# Covering the acidic helical face of Frataxin-like protein

The target is Frataxin-like protein from Holospora, and the antibody Fv studied here covers a mostly helical face of it, bordered by strand and loop residues. That face is rich in acidic side chains, with small hydrophobic patches and a few basic residues between them. VH covers most of it, while VL holds one edge. Both the structures and the binding effects described here are computed from a model's view of the interface; nothing has been measured.

Target: MFAEFAQILLDEIFSRIHAFESILSWDINERSGVLEVKIPAVPSVYLIHQHNTLEQIWLSSPLSGGWHFTFDASSNTWYDTRKKYPFFLMLFSEFKPHIPKSLWIDSLLKEHKVSV

Starting design: VH: QVQLQQSDAELVKPGASVKISCKASGYIFTGSIMHWAKQKPEQGLEWIGYIQAEFNVIKYNEKFKGKATLTADKSSSTAYMQLNSLTSEDSAVYFCKRFPYFHWGQGTTLTVSS VL: DIQMTQSPASLSVSVGETVTITCRASENIDNNLAWYQQKQGKSPQLLVYAASNLRDGVPSRFSGSGSGTQYSLKINSLQSEDFGSYYCQHSKKSLITFGGGTRLEIK

A model of the two together, with the target as the first chain:
């Protein structure tokens, strides 16, 4: 269960932001269980990876530090272990200043029942 | 209850064009990528291409450039694939598939016959 | 462009036998490989994702293994409902490549 939903999460993010490589000069690297996002205006990288032993998604944010998310199957949502923030809310709130309004990913966020 | 409902089977003459539809329900259509695949009778699956409808980002397998044209109608949550200059080699079952999820359409059979 | 070479193209086997299907990539695909089962007249159904992870509800007689360029699907103690076609699939950067398929028939 965890491994399937974790794979879907990483693939959803990639499939929606991949166009930003050519359009916005983002640098996006995908490998097994890992997604790395470098935004030109941000001095360091976002690192998103699976932690299989704890069954968590770990995020290293250059702006807000480390986050650990667990999957709640009943709501189909990844929640931060401390403050219970939804994953997509947290990540895309930080991405929003770097995405022009015409490229905003509203449909993905609505699919995951968040508003940024 | 995600569903991908494809249009009915088509019987067409060589040289014609056909437009196959794939109507999505149970999720937000523009939030996912839609892939298309071809399967000739008693043969394997071949990837045709994908469309990301929110920004109209389209990628084709090189083999299908010029043969297939992918479009989408956001208001009806429907993806389309048009196949041009049909020959008997285009006779196949065609599938749409949601990505990165694992939902498939039921398939649309195309028969090209004089 | 990544090529996926699947073998064998077909097998004729009896219920209770053990079957191994292989898929070879033209380059390292870092376990980004899925296995599908397709019954005649039906859409493909996912069995294995990320090379070795069994989808919920798939019988434990199915297993995936491999790394790098070489991957396998194994079916232990074949059941009558396991006959059909099997495909490996690689995806990267939202691009899909299928293997040529394996038709598994009752002997």
């Amino acid at each position: 269960m965890f491994a399937e939903f974790a794979q879907i999460l990483l693939d959803e993010i990639f499939s929606r932001i991949h166009a930003f490589e050519s359009i916005l000069s983002w640098d996006i690297n995908e490998r097994s269980g890992v997604l790395e996002v470098k935004i030109p205006a941000v001095p360091s990288v976002y690192l998103i990876h699976q932690h299989n032993t704890l069954e968590q998604i770990w995020l290293s944010s250059p702006l807000s530090g480390g986050w650990h998310f667990t999957f709640d199957a009943s709501s189909n949502t990844w929640y931060d272990t401390r403050k219970k923030y939804p994953f997509f809310l947290m990540l895309f709130s930080e991405f929003k200043p770097h995405i022009p309004k015409s490229l905003w990913i509203d449909s993905l966020l609505k699919e995951h029942k968040v508003s940024v | 209850q995600v569903q991908l409902q494809q249009s009915d089977a088509e019987l067409v003459k060589p040289g014609a064009s056909v437009k196959i539809s794939c109507k999505a329900s149970g999720y937000i259509f523009t939030g996912s990528i839609m892939h298309w695949a071809k399967q000739k009778p008693e043969q394997g699956l071949e990837w045709i291409g994908y469309i990301q409808a929110e920004f109209n980002v389209i990628k084709y397998n090189e083999k299908f450039k010029g043969k297939a044209t992918l479009t989408a109608d956001k208001s009806s949550s429907t993806a389309y694939m048009q196949l041009n200059s049909l020959t008997s080699e285009d006779s196949a079952v065609y599938f749409c598939k949601r990505f990165p999820y694992f939902h498939w359409g039921q398939g649309t059979t195309l028969t090209v016959s004089s | 462009d990544i090529q996926m070479t699947q073998s064998p193209a077909s097998l004729s086997v009896s219920v209770g036998e053990t079957v191994t299907i292989t898929c070879r990539a033209s380059e390292n695909i870092d376990n980004n490989l899925a296995w599908y089962q397709q019954k005649q007249g039906k859409s493909p159904q996912l069995l294995v994702y990320a090379a070795s992870n069994l989808r919920d509800g798939v019988p434990s007689r199915f297993s995936g293994s491999g790394s790098g360029t070489q991957y396998s699907l194994k079916i232990n103690s074949l059941q009558s409902e396991d006959f059909g076609s099997y495909y490996c699939q690689h995806s990267k950067k939202s691009l899909i490549t299928f293997g040529g398929g394996t038709r598994l028939e009752i002997k």

Numbering runs sequentially along each chain. Binder residues carry a VH or VL label; residues without one belong to the target.

In the starting design, VH Phe55 packs on Leu103 and Ile105, and VH Glu54 pairs with Arg16. VH Arg98 forms a salt bridge with Glu111, and VH Tyr101 sits against Ile8 and Glu12. On the other side, VL Tyr49 and VL Arg55 meet Glu4, while VL Asp30 lies by Ser32. This design is the first reference.

## VH Q52D with VH E54I

Both mutations are in CDR-H2. In the reference, VH Gln52 makes only slight contact with Arg16, while VH Glu54 forms a salt bridge with Arg16 and a hydrogen bond to Ser107.

Predicted affinity holds level, and the reference stays. VH Asp52 now hydrogen-bonds to His18, and VH Ile54 packs on Ile105. A likely reading is that these contacts make up for the lost salt bridge.

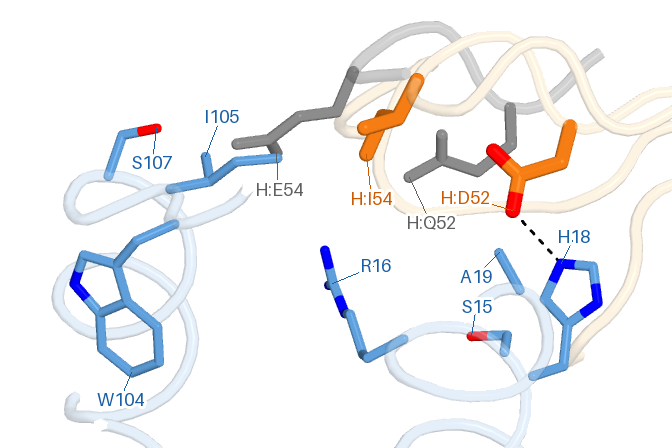
VH Q52D and E54I near Arg16, His18, Ile105 and Ser107, with the old side chains in gray, the new ones in orange and the target's residues in blue. The close-ups each come from a single predicted structure, whose polar contacts are dashed; only those that persist from model to model count as bonds in the text.

## VH I28H with VL Y49D

VH Ile28, in CDR-H1, packs on Ser107, Lys110 and Glu111, and its backbone hydrogen-bonds to Glu111. VL Tyr49, a framework residue, packs on Ala3 and Glu4, and its side chain hydrogen-bonds to the backbone of Glu4.

With both mutations in place, predicted affinity falls sharply, so the reference is kept. The model finds no reliable placement for this variant, so its new contacts can't be read. One plausible contributor is VL Asp49, which would swap an aromatic ring for a negative charge beside Glu4, but the pair leaves the blame unassigned.

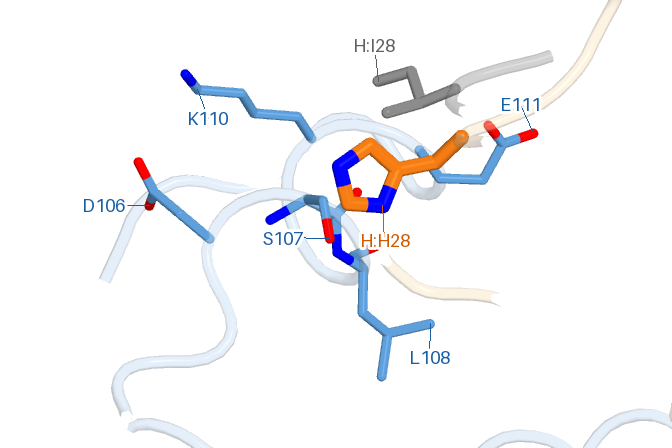
VH I28H near Ser107, Lys110 and Glu111, with the variant laid onto the earlier design's pose.

## VH Y101W with VL Y49K

VH Tyr101, in CDR-H3, packs on Ile8 and Glu12 and hydrogen-bonds to Glu12. VL Tyr49 has the contacts with Ala3 and Glu4 described above. This variant replaces both tyrosines.

The reference survives, as predicted affinity falls. The binder shifts on the target: VH Trp101 hydrogen-bonds to Asp11, VL Lys49 packs on Gln7, and VH Ile28 loses its contacts with Glu111. Losing the VL ring that covered Ala3 may matter, though the two mutations can't be separated.

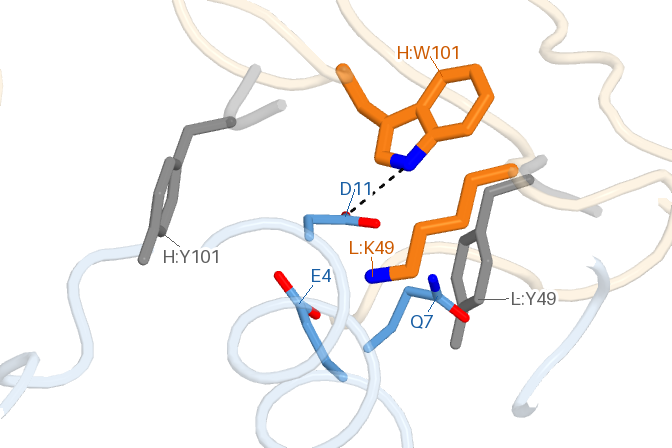
VH Y101W and VL Y49K near Glu4, Gln7 and Asp11, with the old binder laid onto the new pose.

## VL N31D

VL Asn31, in CDR-L1, lies at the edge of the interface with only marginal contact to Ser32. The mutation puts a negative charge in place of a neutral amide of similar size.

Predicted affinity rises, and VL Asp31 enters the reference. Its own contact with Ser32 remains marginal. Elsewhere, VH Tyr50 gains packing and a hydrogen bond with His18, while VH Glu54 gives up its salt bridge with Arg16 and packs on Ile105. The contacts don't show how the mutation brings about these changes.

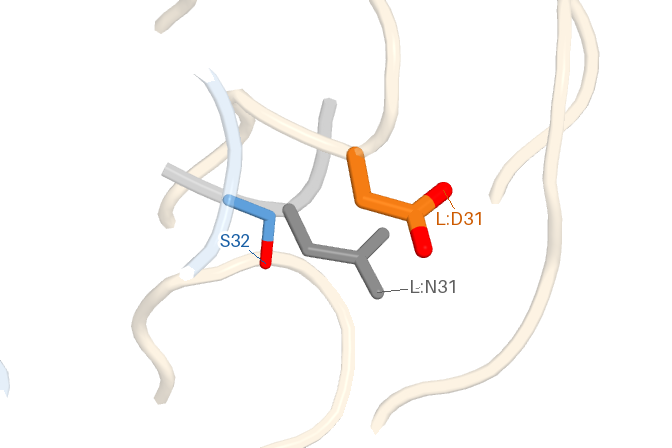
VL N31D beside Ser32.

## VH I28L

In the new reference, VH Ile28 packs on Glu111. Leucine has the same size and greasy character, with its branch placed differently.

This variant leaves predicted affinity about where it was, and the reference keeps its isoleucine. VH Leu28 has little more than a passing contact with Ser107. The likely inference is that this edge position doesn't depend on the exact shape of its hydrophobic side chain.

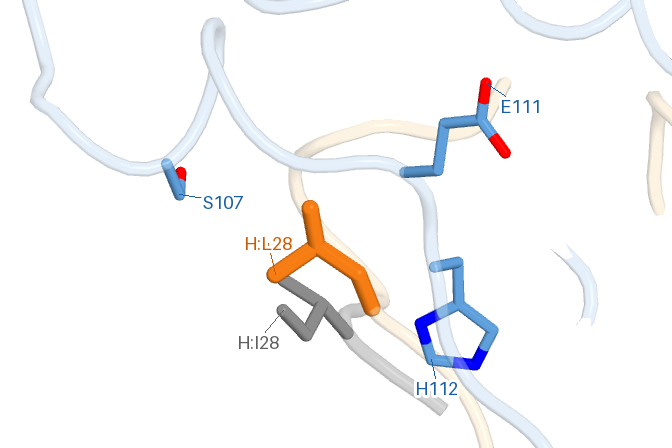
VH I28L near Ser107, Glu111 and His112.

## VH F102G with VL Y49D

VH Phe102, in CDR-H3, makes slight contact with Glu4. VL Tyr49 packs on Ala3, Glu4 and Gln7 and hydrogen-bonds to the backbone of Ala3 and Glu4. One mutation removes a whole side chain, and the other replaces a ring with an acid.

A sharp fall in predicted affinity follows, and the reference is unchanged. Again there is no dependable pose from which to read new contacts. Two aromatic rings are gone from the region around Glu4, which probably hurts, but how much each contributes is unknown.

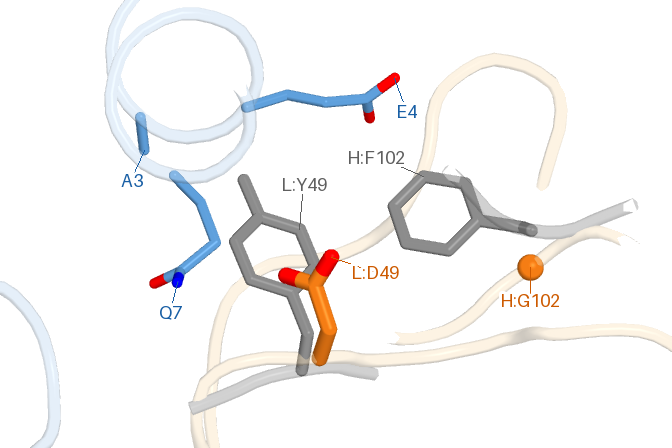
VL Y49D and VH F102G near Ala3, Glu4 and Gln7, with the variant laid onto the earlier design's pose.

## VH E54D with VL Y49R

VH Glu54 packs on Ile105 in the reference, and VL Tyr49 still covers Ala3, Glu4 and Gln7. The first mutation shortens an acid; the second replaces the tyrosine with a long basic side chain.

Predicted affinity falls, and neither mutation is kept. VH Asp54 retains Ile105 and adds a hydrogen bond to Ser107, while VL Arg49 forms salt bridges with Asp11 and Glu30. The binder shifts, however, and VH Tyr50 loses His18. The new salt bridges apparently don't repay what the shift and the missing ring cost.

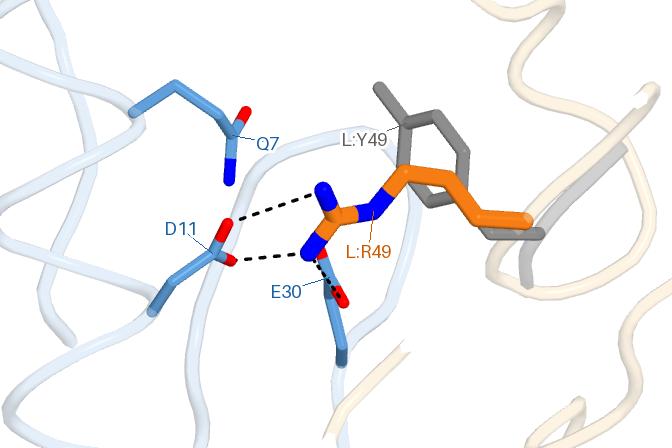
VL Y49R near Gln7, Asp11 and Glu30, with the old binder laid onto the new pose.

## VH I33L with VH F55Y

VH Ile33, in CDR-H1, packs on Ser15 and His18. VH Phe55, in CDR-H2, fills a hydrophobic patch formed by Ala19, Phe20, Ile23, Leu103 and Ile105. The second mutation adds a hydroxyl to that ring.

Together they lower predicted affinity, so the reference stands. VH Leu33 has only slight contact with Ser15. VH Tyr55 keeps Ala19, Phe20 and Leu103 and hydrogen-bonds to the backbone of Leu103, but no longer packs on Ile23 or Ile105. From this pair alone, the source of the loss is unclear.

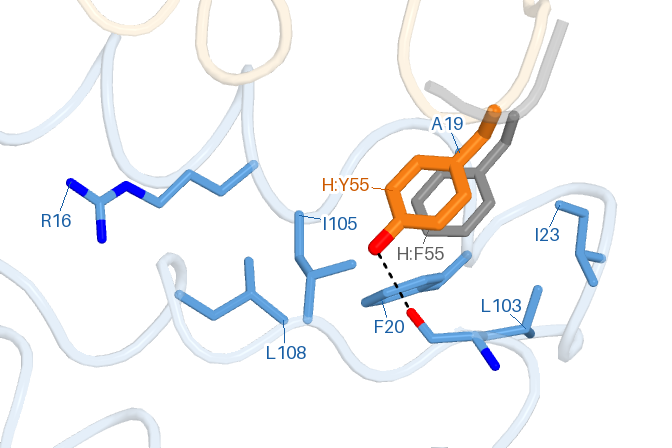
VH F55Y near Ala19, Phe20, Ile23, Leu103 and Ile105.

## VH I33L

Here the CDR-H1 mutation is tried by itself. VH Ile33 again starts from its packing on Ser15 and His18.

Predicted affinity falls once more, and isoleucine stays in the reference. VH Leu33 still packs on Ser15 but not on His18, and VH Tyr50 also stops packing on His18. As the two side chains match in size and polarity, the difference probably lies in their shape.

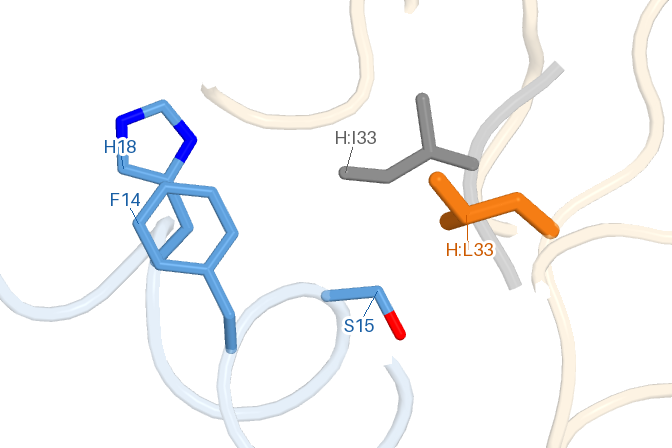
VH I33L near Phe14, Ser15 and His18.

## VL D30N

VL Asp30, in CDR-L1, lies lightly against Arg31 and Ser32. Asparagine is nearly the same size but carries no charge.

For so small a change the effect is large: predicted affinity falls sharply, and the reference retains the aspartate. VL Asn30 gains a backbone hydrogen bond to Ser32, yet VH Tyr50 loses its contacts with His18. A probable factor is the loss of a negative charge near the positively charged Arg31.

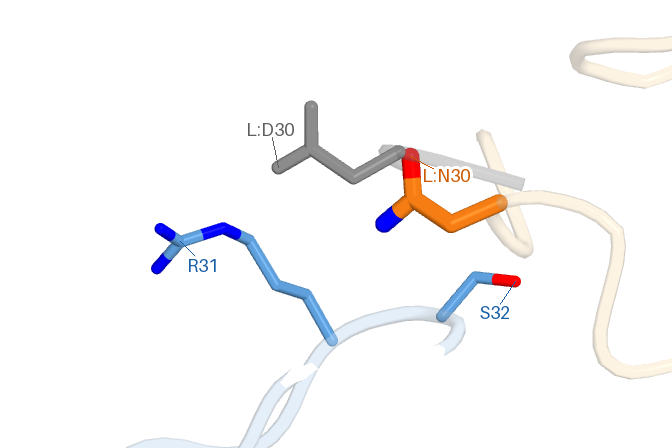
VL D30N near Arg31 and Ser32.

## VH Y50Q with VL N32D

VH Tyr50, in CDR-H2, packs on His18 and hydrogen-bonds to it. VL Asn32, in CDR-L1, packs on Arg31, and its side chain hydrogen-bonds to the backbone of Ser32. This variant changes both.

It brings a sharp fall in predicted affinity and leaves the reference as it was. The model doesn't place the variant with any certainty, so no new contacts can be given. Replacing an aromatic ring at His18 is a possible cause, as is adding an acid close to Glu30; the result doesn't choose between them.

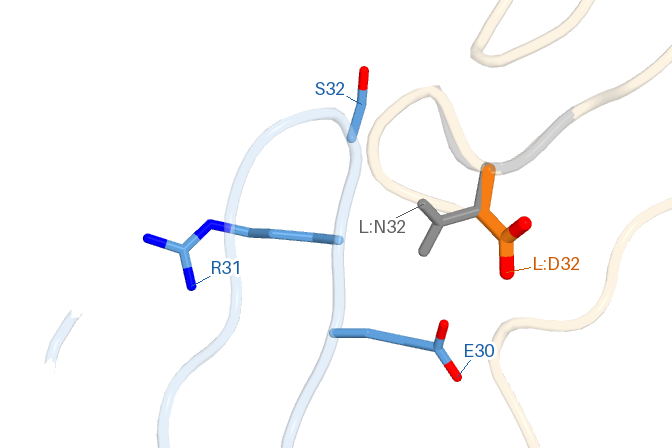
VL N32D near Glu30, Arg31 and Ser32, with the variant laid onto the earlier design's pose.

## VH G31V with VL Y49F

VH Gly31, in CDR-H1, has no side chain to offer and meets Ser15 through a backbone hydrogen bond. VL Tyr49 packs on Ala3, Glu4 and Gln7 and hydrogen-bonds to the backbone of Ala3 and Glu4. Phenylalanine keeps the ring but drops the hydroxyl.

Predicted affinity rises, and both mutations join the reference. VH Val31 packs on Arg16, and VL Phe49 keeps all three packing contacts without the hydrogen bonds. The ring seems to matter more than the hydroxyl, although the gain belongs to the pair.

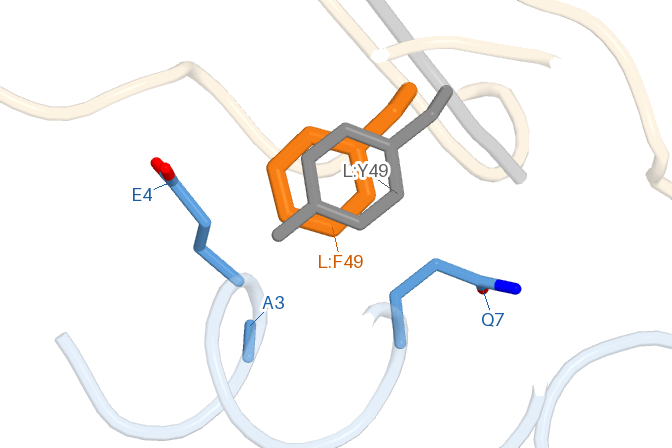
VL Y49F near Ala3, Glu4 and Gln7.

## VL D31S with VL R55S

VL Asp31 still has only marginal contact with Ser32. VL Arg55, in CDR-L2, forms a salt bridge with Glu4. Both become serine, small and uncharged.

Predicted affinity is essentially unchanged, and the reference keeps both charged residues. VL Ser31 touches Ser32 no more than before, while VL Ser55 hydrogen-bonds to Glu4. That polar contact, along with a new backbone hydrogen bond from VL Asp56 to Glu4, may compensate for the lost salt bridge.

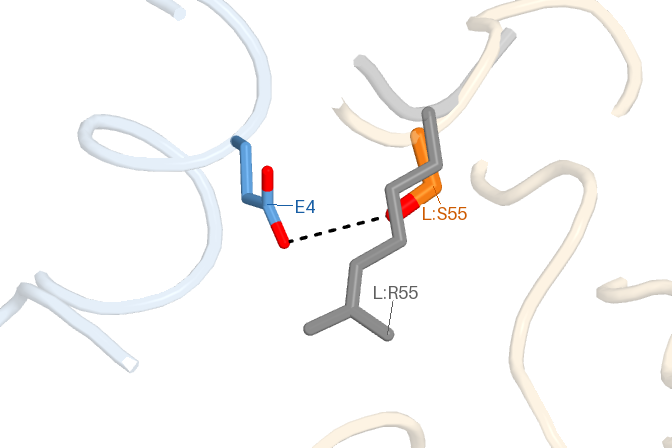
VL R55S beside Glu4.

## VL N53Y

VL Asn53, in CDR-L2, makes slight contact with Ala3. Tyrosine extends the side chain and adds a ring.

The variant matches the reference in predicted affinity and isn't carried forward. VL Tyr53 packs on Ala3 and hydrogen-bonds to Asn52, and several VH residues pick up contacts with His112. More contact evidently need not mean a better prediction; these additions may lie too near the rim to count for much.

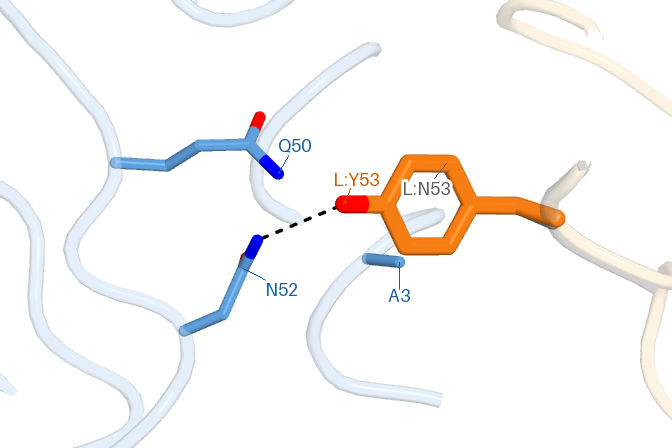
VL N53Y near Ala3, Gln50 and Asn52.

## VH S32K with VL N32E

VH Ser32, in CDR-H1, hydrogen-bonds to Glu12. VL Asn32 makes light contact with Arg31 and Ser32. The mutations add a positive charge on one chain and a negative charge on the other.

Predicted affinity falls, and the reference is retained. VH Lys32 does form a salt bridge with Glu12, but VH Arg98 loses its own. VL Glu32 packs on Arg31 and hydrogen-bonds to the backbone of Ser32, yet sits close to the like-charged Glu30. Swapping one salt bridge for another while adding that repulsion probably yields no benefit, though the two effects remain entangled.

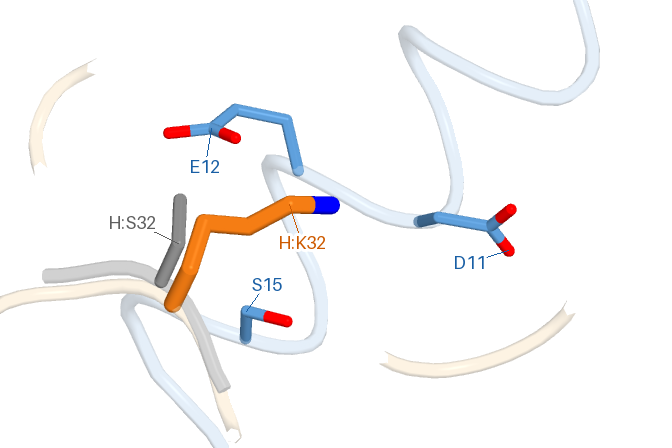
VH S32K near Asp11, Glu12 and Ser15.

## VH F55Y with VH P100R

VH Phe55 packs on Ala19, Phe20 and Leu103. VH Pro100, in CDR-H3, only grazes Asp11. The first mutation adds a hydroxyl to a buried ring, and the second puts a long, positively charged side chain near acidic residues.

This variant becomes the reference, as predicted affinity rises. VH Tyr55 keeps its packing and hydrogen-bonds to the backbone of Leu103. VH Arg100 packs on Asp11 and forms salt bridges with Asp11 and Glu30. Opposite charges offer a natural explanation, but the tyrosine may share in the gain.

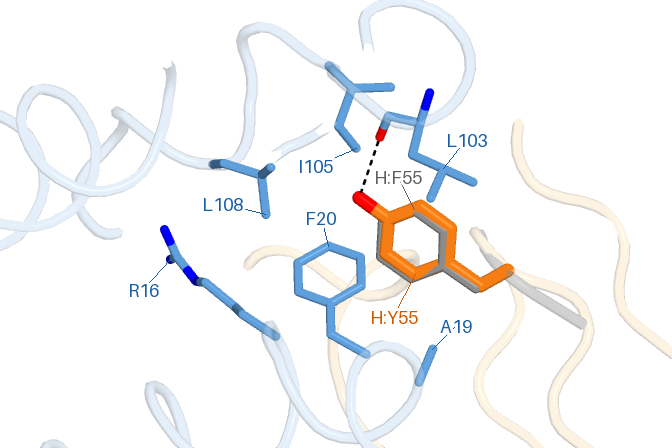
VH F55Y near Ala19, Phe20, Leu103 and Ile105.

## VL L54I

VL Leu54, in CDR-L2, has no lasting contact with the target. Isoleucine is another hydrophobic residue of the same size.

Predicted affinity doesn't move, and the reference keeps leucine. VL Ile54 has no steady target contact either, which fits the flat result.

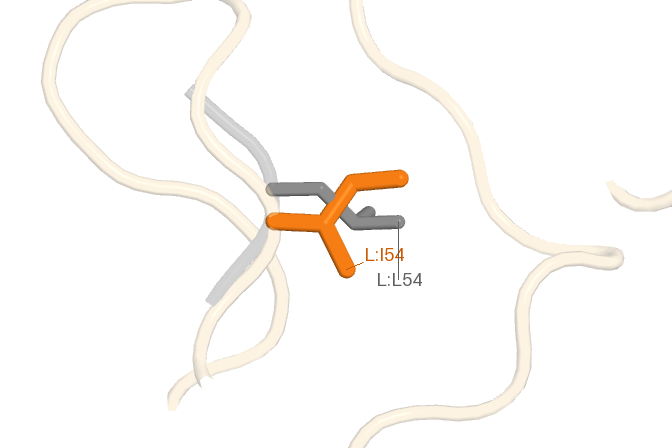
VL L54I, with no target residue close enough to be drawn.

## The best design

The best design is the reference that gained VH F55Y and P100R. It also carries VH G31V, VL N31D and VL Y49F, and its predicted affinity is far above that of the starting design.

Best design: VH: QVQLQQSDAELVKPGASVKISCKASGYIFTVSIMHWAKQKPEQGLEWIGYIQAEYNVIKYNEKFKGKATLTADKSSSTAYMQLNSLTSEDSAVYFCKRFRYFHWGQGTTLTVSS VL: DIQMTQSPASLSVSVGETVTITCRASENIDDNLAWYQQKQGKSPQLLVFAASNLRDGVPSRFSGSGSGTQYSLKINSLQSEDFGSYYCQHSKKSLITFGGGTRLEIK

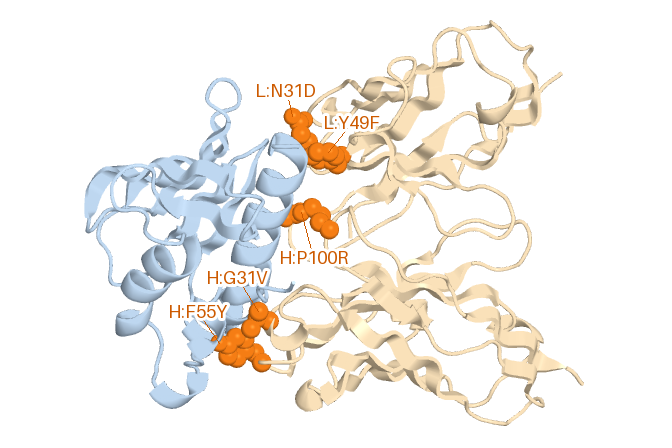
The whole complex, with the target in pale blue, the binder in pale orange and the side chains that differ from the start as orange spheres.

## What this target wants from a binder

The predictions favor hydrophobic and aromatic packing, ringed by charges that oppose the target's own.

On VH, position 33 favors isoleucine against Phe14, Ser15 and His18; leucine lowers the prediction even when tried alone. Position 55 wants an aromatic ring over Ala19, Phe20 and Leu103, and tyrosine appears in the best design, though never tested alone. Tyrosine at position 50 serves His18, and glutamine there is a doubtful choice. Arginines at positions 98 and 100 suit the acidic cluster of Glu12, Asp11 and Glu30. Position 28 accepts isoleucine or leucine.

On VL, position 49 favors a ring over Ala3, Glu4 and Gln7. Aspartate, lysine and arginine all accompany falls there, each time with a second mutation present. Aspartate at position 30, near Arg31, is worth protecting, since neutralizing it alone costs a great deal. Aspartate at position 31 helps when introduced alone, although serine there, paired with a change at 55, holds level.

Extra acid at VL position 32, close to Glu30, is best avoided, as is a second basic residue competing for Glu12, though both warnings rest on paired mutations. VL positions 53 and 54 appear tolerant and offer little to gain from the changes tried.